Side-chain replacements in a minibinder against a DUF2267 protein

A valine, its hydrocarbon side chain set between glutamines and a threonine on the face of a helix, marked one side of the binding site. The other side was a second helix bearing alanines, a leucine and several charged residues. Both belonged to the target, a DUF2267 domain-containing protein from a Candidatus Dojkabacteria bacterium.

Target sequence: MTDNSLKQQSPQDNRAAQLREDLQQKIVDIITHKLESGEMTEERAKSIAKMTLAKLPEGISYNELMKVVPTIDHEFEELHNAVLPIVVDYQQKIESQIQSKVSELMKQRKYADALILAKQAIEFESKLRPDKSKPSHNE

Starting minibinder, 87 residues: MEEERESRMRFILEILLASSRISPRARRFIRKLERAVSKREHRGSSRTRRSIIRLLLELAILGGISEEEFDELWDRFERFFRRRRRR

This is the structural model for those sequences.
């Protein structure tokens, strides 16, 4: 009975499940390391676990996972090193896909379409990046 | 006193295993810890405390229990260790 649910996953859902599991393992590693070193309180570790339960539910789609991942280190900057590689990799894949499409449009002499797509890519890249300037909050 | 603490730890682990929401992966982790507690391989309250916290965090993050289940287990964990006097 339980095995049938695994057969219904799409390739994109399998990718999301693997990425989610990899991220969860990194979070556990960060928390346990910092608890052992004394850098993190038990209350803080509990809070991170609760956030993980809320934001990374089993069965999350790839699209929803990519929306959530960049937000994870907003409240818990301890997780920055787990989040950043995922965001950067996703951003690079999107940039590569768009560059290929723009080049294809340029070869077809569809210059206006190519410009529109390139502008959209710049806006999309800005939305995916965490604020690189100094945040004004420090609580 | 030692037997009483081990009995309460086994009780906590049995409650975890009884949860219908616990994934098979989390069940395997809990069974490993239950066996380790039964063998009395861990001494010192701080080492035991850290081992249980690690398991609870792994269960929550990797095992996918509900937020309500995690809150209850954490509360039972804190009560289990609070009965030992702090200085």
């Amino acid at each position: 009975m339980t095995d049938n649910s695994l057969k219904q996953q799409s390739p994109q859902d399998n990718r999301a499940a693997q990425l989610r599991e990899d991220l969860q393992q990194k979070i556990v590693d960060i928390i346990t390391h910092k608890l052992e070193s004394g850098e993190m309180t038990e209350e803080r570790a509990k809070s991170i676990a609760k956030m993980t339960l809320a934001k990374l539910p089993e069965g999350i789609s790839y699209n929803e996972l990519m929306k959530v991942v960049p937000t994870i280190d907003h409240e818990f900057e301890e997780l920055h090193n787990a989040v950043l590689p995922i965001v950067v990799d996703y951003q690079q894949k999107i940039e590569s896909q768009i560059q290929s499409k723009v080049s294809e449009l340029m070869k077809q002499r569809k210059y206006a379409d190519a410009l529109i797509l390139a502008k959209q890519a710049i806006e999309f890249e800005s939305k995916l990046r965490p604020d690189k300037s100094k945040p004004s909050h420090n609580e | 006193m030692e037997e009483e603490r081990e009995s309460r730890m086994r009780f906590i682990l049995e409650i975890l295993l009884a949860s219908s929401r616990i994934s098979p992966r989390a069940r395997r982790f809990i069974r490993k810890l239950e066996r380790a507690v039964s063998k009395r391989e861990h001494r010192g309250s701080s080492r035991t405390r850290r081992s249980i916290i690690r398991l609870l965090l792994e269960l929550a993050i990797l095992g996918g229990i509900s937020e309500e289940e995690f809150d209850e287990l954490w509360d039972r964990f804190e009560r289990f260790f609070r009965r030992r006097r702090r200085r």

All structures and binding effects described here were computed, and none was measured. Each design was made from, and compared with, the best so far, called the baseline. Replacements always refer to the binder, which met the target mainly through helices 3 and 4.

The first design carried R54A/E58K in helix 3, and the prediction was enhanced binding. Binder A54 gave up the arginine's salt bridge to target E36 but lay against both that residue and T32. The new lysine rested on target V28, as the glutamate had, and binder R50 gained a hydrogen bond to the backbone of target L35. The small alanine may have let the helices sit closer. Both replacements entered the baseline.

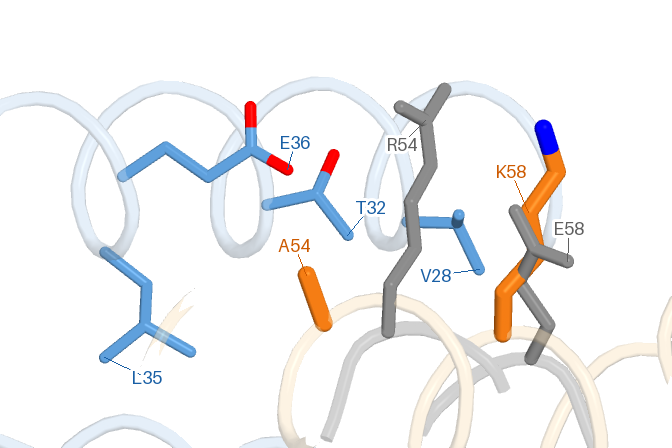
R54A/E58K beside target V28, T32, L35 and E36, with old side chains gray, new ones orange and target residues blue. In every panel, a dashed line is a polar contact in that particular model; the description keeps to bonds found in a majority of the models.

In terms of predicted binding, K58Q/E67D left the binder about level with the baseline. Glutamine still lay on target V28, suggesting that this contact needed no charge. In helix 4, aspartate exchanged the glutamate's packing on target K50 and A54 for a salt bridge to that lysine. Neither replacement was kept.

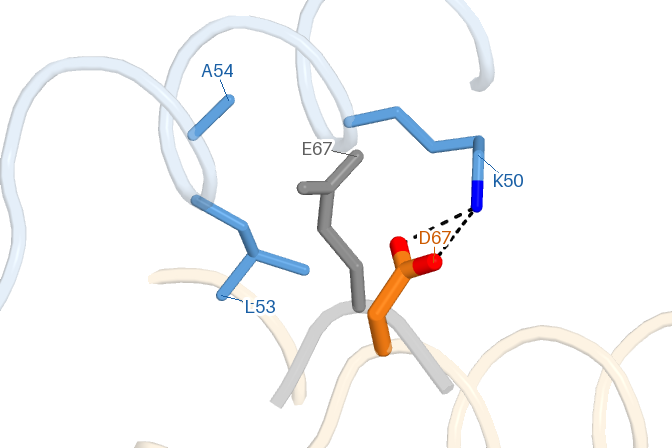
E67D beside target K50, L53 and A54.

With S51R/K58Y, modelled binding weakened. Arginine, like the serine before it in helix 3, only grazed target E36, and tyrosine retained the contact with target V28. Binder L57, however, came away from target I31, perhaps because the added bulk shifted the helix.

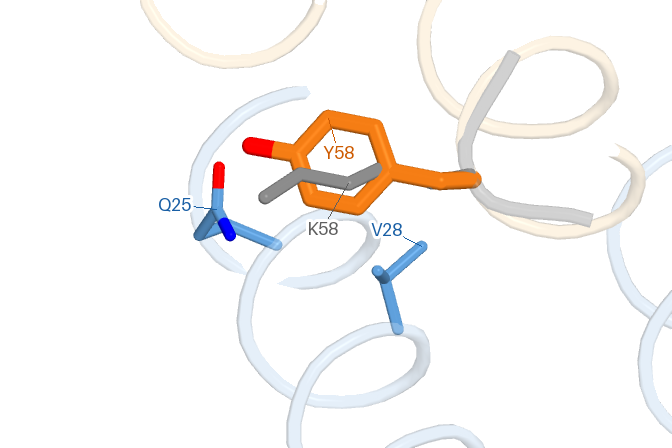
K58Y beside target Q25 and V28.

When L62V/S66L was made, the binder was expected to bind far worse, and it could not be placed reliably on the target. Binder L62, in helix 3, had covered target Q24, Q25 and V28, whereas loop residue S66 had scarcely reached target L53. Shortening the leucine seemed the likelier cause, although the two changes were not separated.

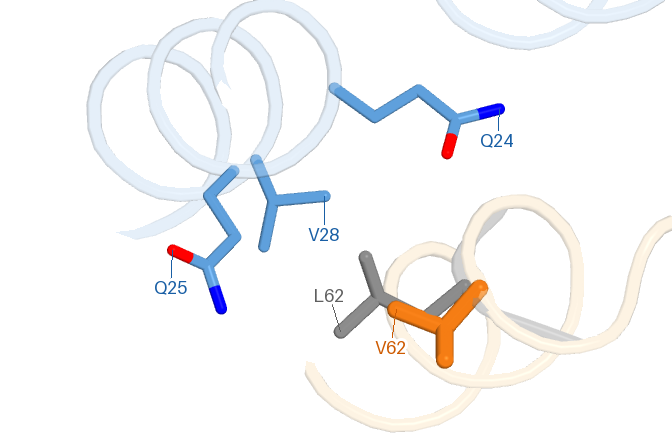
L62V with target Q24, Q25 and V28.

The next design carried R49E/I61V/I65R, and the prediction was greatly reduced binding. In helix 3, a salt bridge from binder R49 to target E42 became a meeting of two negative charges. Valine at 61 kept target Q24, V28 and A49 but fell short of T52, while loop position 65 remained marginal. Repulsion and thinner packing could both have contributed.

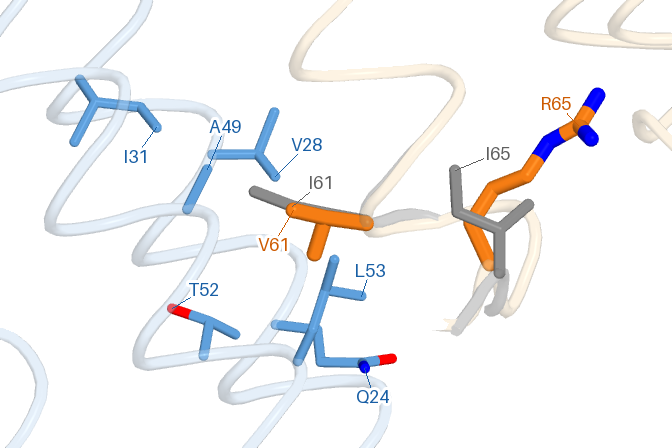
I61V and I65R with target Q24, V28, I31, A49, T52 and L53.

For binding the target, R49M/L57N was computed to be far inferior to the baseline. Methionine could not form the salt bridge with target E42 and hardly reached it. Asparagine, midway along helix 3, kept the leucine's contact with target I31 but lost A45. Placing its polar amide against hydrocarbon was probably costly too.

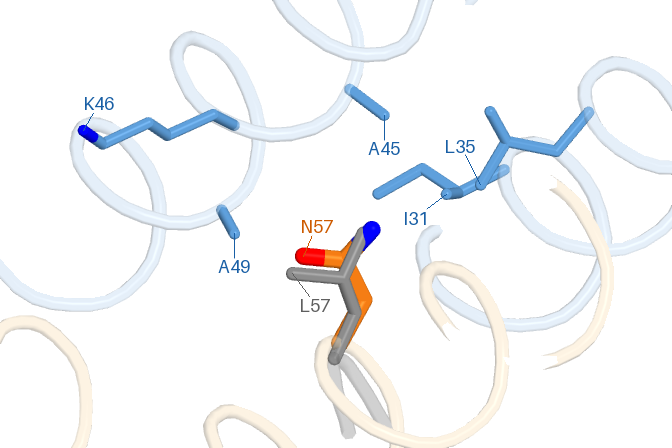
L57N among target I31, L35, A45, K46 and A49.

With E67V/W74F in helix 4, predicted binding improved. Valine only brushed target K50, L53 and A54, where the glutamate had pressed on the lysine and alanine. Phenylalanine lay against target K46 as tryptophan had, and binder L57 now reached that lysine too. Smaller nonpolar groups may have settled better along the lysines' hydrocarbon stems, though the contacts explained little. Both replacements were carried forward.

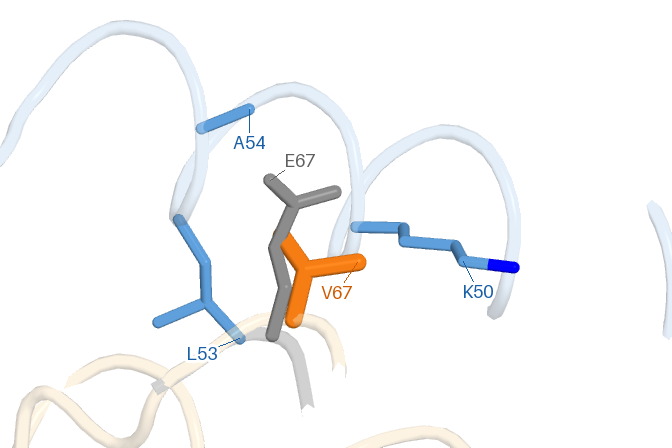
E67V beside target K50, L53 and A54.

When L57I/V67W was introduced, the binder was predicted to bind much worse. Isoleucine kept target I31 and A45 and traded K46 for A49, while tryptophan lay on target L53 and A54, which valine had only skimmed. The contacts offered no clear reason for the decline, and a fuller interface was evidently no guarantee of a better fit.

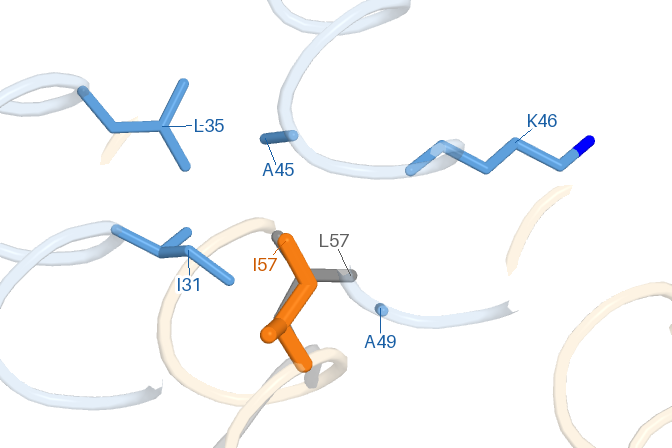
L57I among target I31, L35, A45, K46 and A49.

For R50K/A60F/F70W, the prediction was sharply reduced binding. The new lysine still rested on target L35 but lacked the arginine's hydrogen bond to its backbone. Phenylalanine at 60 engaged target L53 no more than alanine had. In helix 4, tryptophan met the same target residues as binder F70, namely K46, A49, K50 and L53. Both rings thus added volume without new partners and may have crowded the interface.

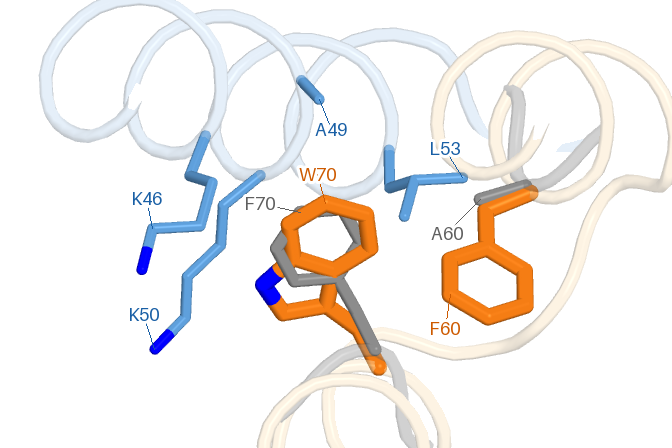
F70W and A60F with target K46, A49, K50 and L53.

In modelled binding, I53L/L57M/F70W was inferior to the baseline. Leucine at binder position 53 preserved the contacts with target L35 and E42, while methionine kept target I31 and A45 but lost K46. Tryptophan this time added a hydrogen bond to the backbone of target K46, which apparently could not offset the altered packing.

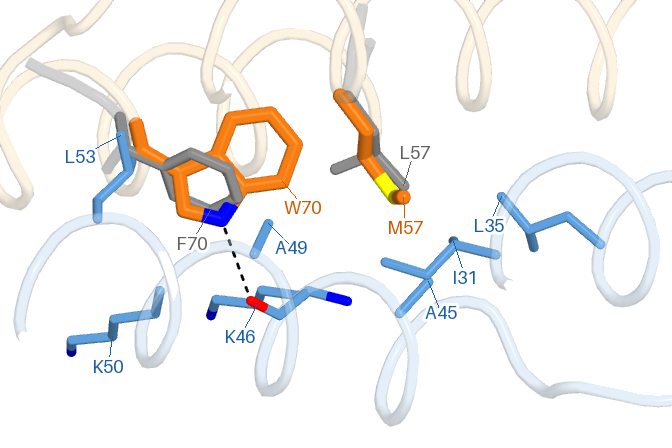
F70W and L57M with target I31, A45, K46, A49, K50 and L53.

With A54V/F70I, computed binding weakened greatly. Isoleucine retained target A49 and K50 but lost K46 and L53, which the flat ring had also spanned. Valine kept target T32 and lost E36. Elsewhere, helix 3 gave up contacts with target I31 and L35, including the backbone hydrogen bond, as though valine had wedged it outward.

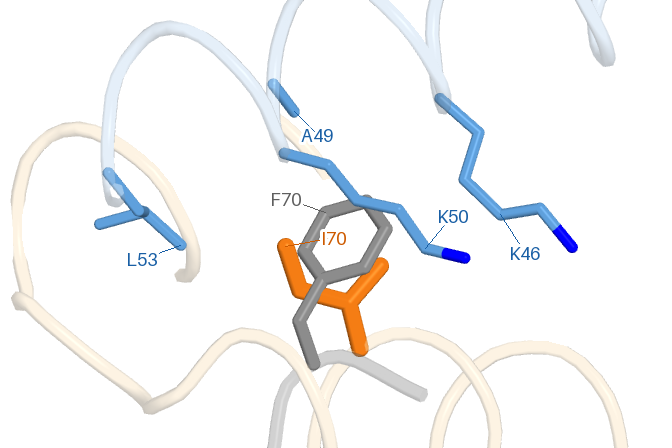
F70I against target K46, A49, K50 and L53.

When R21F/F70I was made, the binder was expected to bind far worse. Phenylalanine in the loop removed a salt bridge to target E58 and found no lasting partner. Isoleucine here kept the neighbours of binder F70, yet binder I53 and L57 again parted from target L35 and I31. These losses accompanied both F70I designs, hinting that the ring helped to position helix 3.

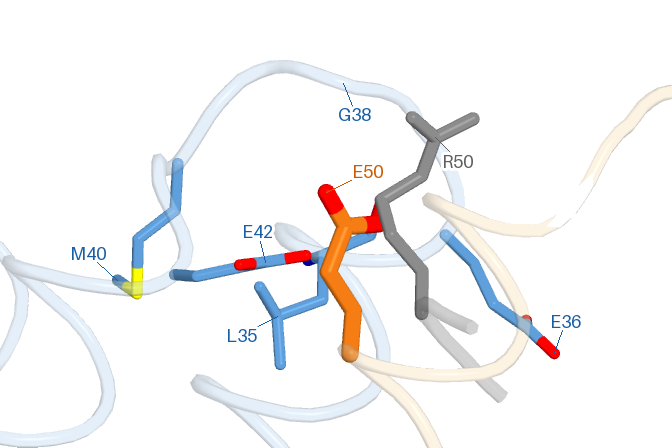
R50E with target L35, E36, G38, M40 and E42.

Correction of order aside, the design preceding that one carried R50E/L62S/F74S, and the prediction was greatly reduced binding, with no dependable bound arrangement. Glutamate could not donate the arginine's hydrogen bond to the backbone of target L35. The serines removed hydrocarbon that had covered target Q24, V28 and K46. Any of these losses might have been responsible.

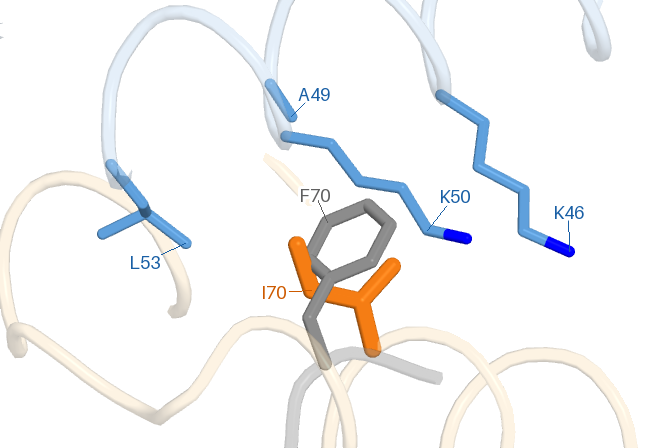
F70I, from R21F/F70I, against target K46, A49, K50 and L53.

In terms of predicted binding, A54V/V67I fell below the baseline. Isoleucine sat more firmly on target K50 and L53 than valine had. Valine at binder position 54 kept target T32 and exchanged E36 for L35, while binder I53 and L57 lost target L35 and I31. Both A54V designs showed these losses, consistent with limited room between the helices.

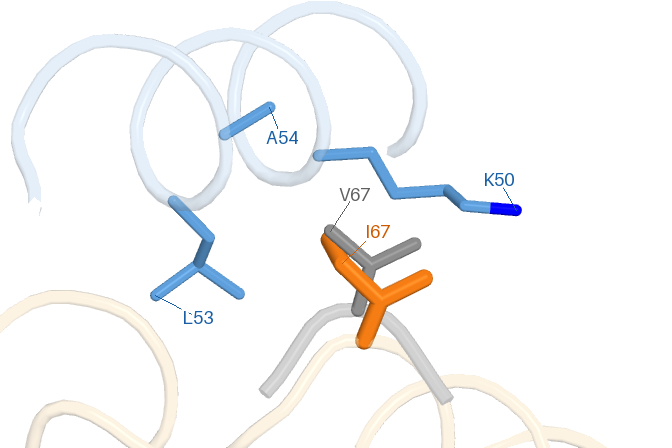
V67I beside target K50, L53 and A54.

With R8E/L57V/E78M, modelled binding improved. Binder E78, in helix 4, had stood near the like charge of target E42, and methionine packed against that residue instead, plausibly relieving repulsion. Valine at 57 retained only target I31, but binder I61 and L62 gained target T52 and Q25, and binder R25 formed a salt bridge with target E21. Position 8, in helix 1, had no persistent contact before or after. All three replacements joined the baseline, their separate contributions unknown.

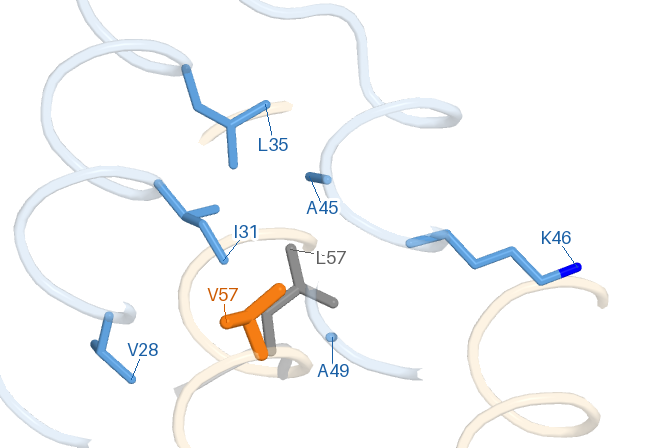
L57V among target V28, I31, L35, A45, K46 and A49.

When A54G/V57Q/F70K was introduced, the binder was predicted to bind much worse, and its placement became uncertain. Glycine removed the methyl group facing target T32 and may have loosened helix 3. Glutamine and lysine brought polar groups to positions that had covered nonpolar target residues, including I31, A49 and L53.

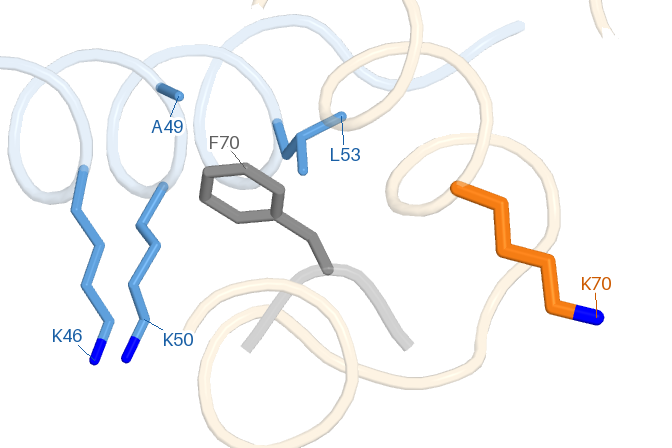
F70K laid onto the earlier design's pose, with target K46, A49, K50 and L53.

For A54Q/L62N, the prediction was a large reduction in binding. Glutamine formed a hydrogen bond to target T32, where alanine had simply packed, and reached V28. Asparagine, however, held none of the leucine's contacts with target Q24, Q25 and V28. The new bond probably could not compensate for uncovering this patch.

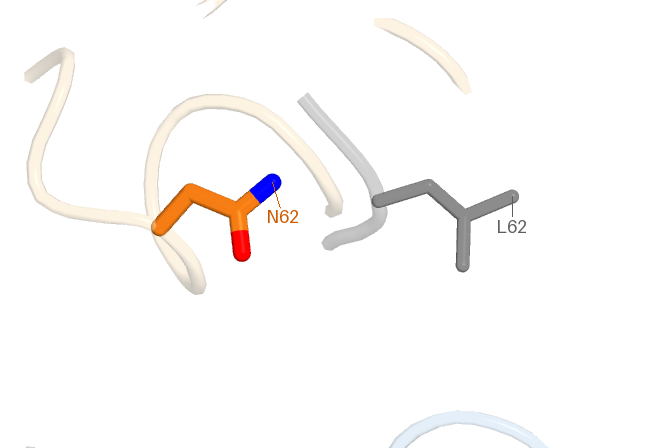
L62N, with the old binder laid onto the new pose.

In computed binding, R50Y/D75E was roughly on par with the baseline. Tyrosine lay on target L35 without the arginine's backbone hydrogen bond, and glutamate in helix 4 lost the aspartate's salt bridge to target K46. Neither polar link therefore appeared essential, perhaps because the ring supplied useful packing. The baseline was unchanged.

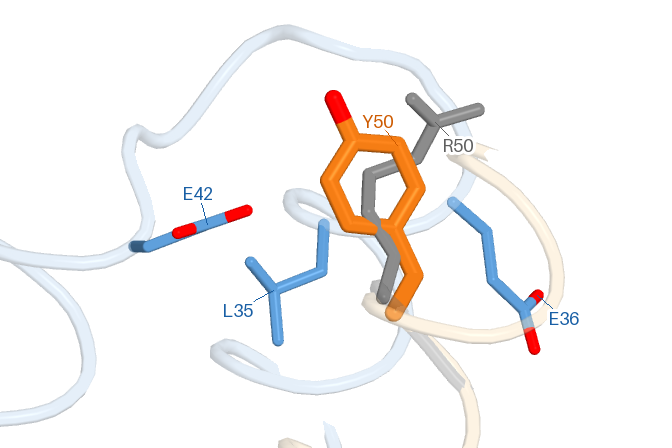
R50Y beside target L35, E36 and E42.

With R50Y/K58R/I61K, predicted binding weakened severely, and no trustworthy complex emerged. R50Y had been tolerated in the preceding design, and K58R conserved the charge beside target V28. Suspicion therefore fell on I61K, which put a charge where isoleucine had nestled among target Q24, V28, A49 and T52.

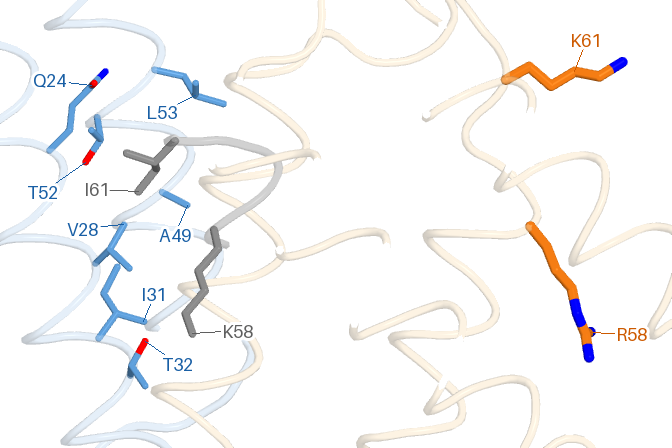
I61K and K58R laid onto the earlier design's pose, with target Q24, V28, I31, T32, A49, T52 and L53.

The best design overall combined R8E/R54A/L57V/E58K/E67V/W74F/E78M. It was predicted to bind far better than the starting design, and its interface was modelled with confidence.

Final sequence: MEEERESEMRFILEILLASSRISPRARRFIRKLERAVSKREHRGSSRTRRSIIALLVKLAILGGISVEEFDELFDRFMRFFRRRRRR

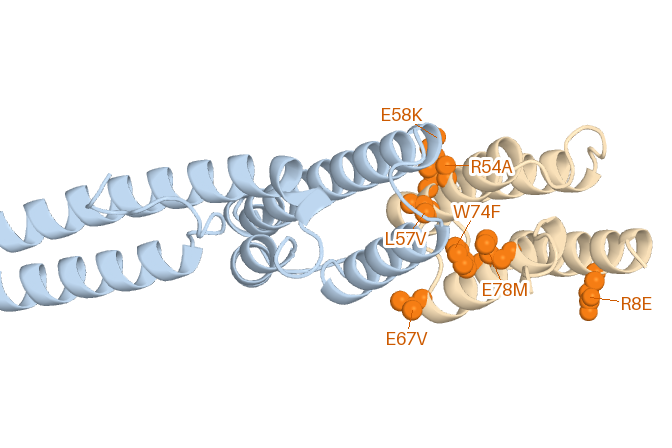
The final complex, with the target pale blue, the binder pale orange and side chains that differ from the start as orange spheres.

Because replacements always came in groups, the preferences of single positions remained inferences. The predictions favored a nonpolar core, with binder I61 and L62 around target V28, binder I53 on target L35 and E42, and binder F70 across target K46, A49, K50 and L53. Every design that altered position 61, 62 or 70 fared worse. Around this core they favored modest nonpolar side chains: alanine at 54 facing target T32, valine at 57 on target I31, valine at 67 by target K50 and L53, and phenylalanine at 74 along target K46.

At the rim, the predictions favored arginine at binder position 49 and uncharged methionine at 78 near target E42. They accepted arginine or tyrosine at 50 and lysine or glutamine at 58, and the best design paired binder R25 with target E21 and binder D71 with target K46 and K50. They disfavored acidic groups near target E42, shortened or polar side chains in the core, anything larger than alanine at binder position 54, and added bulk at 60, 67 or 70.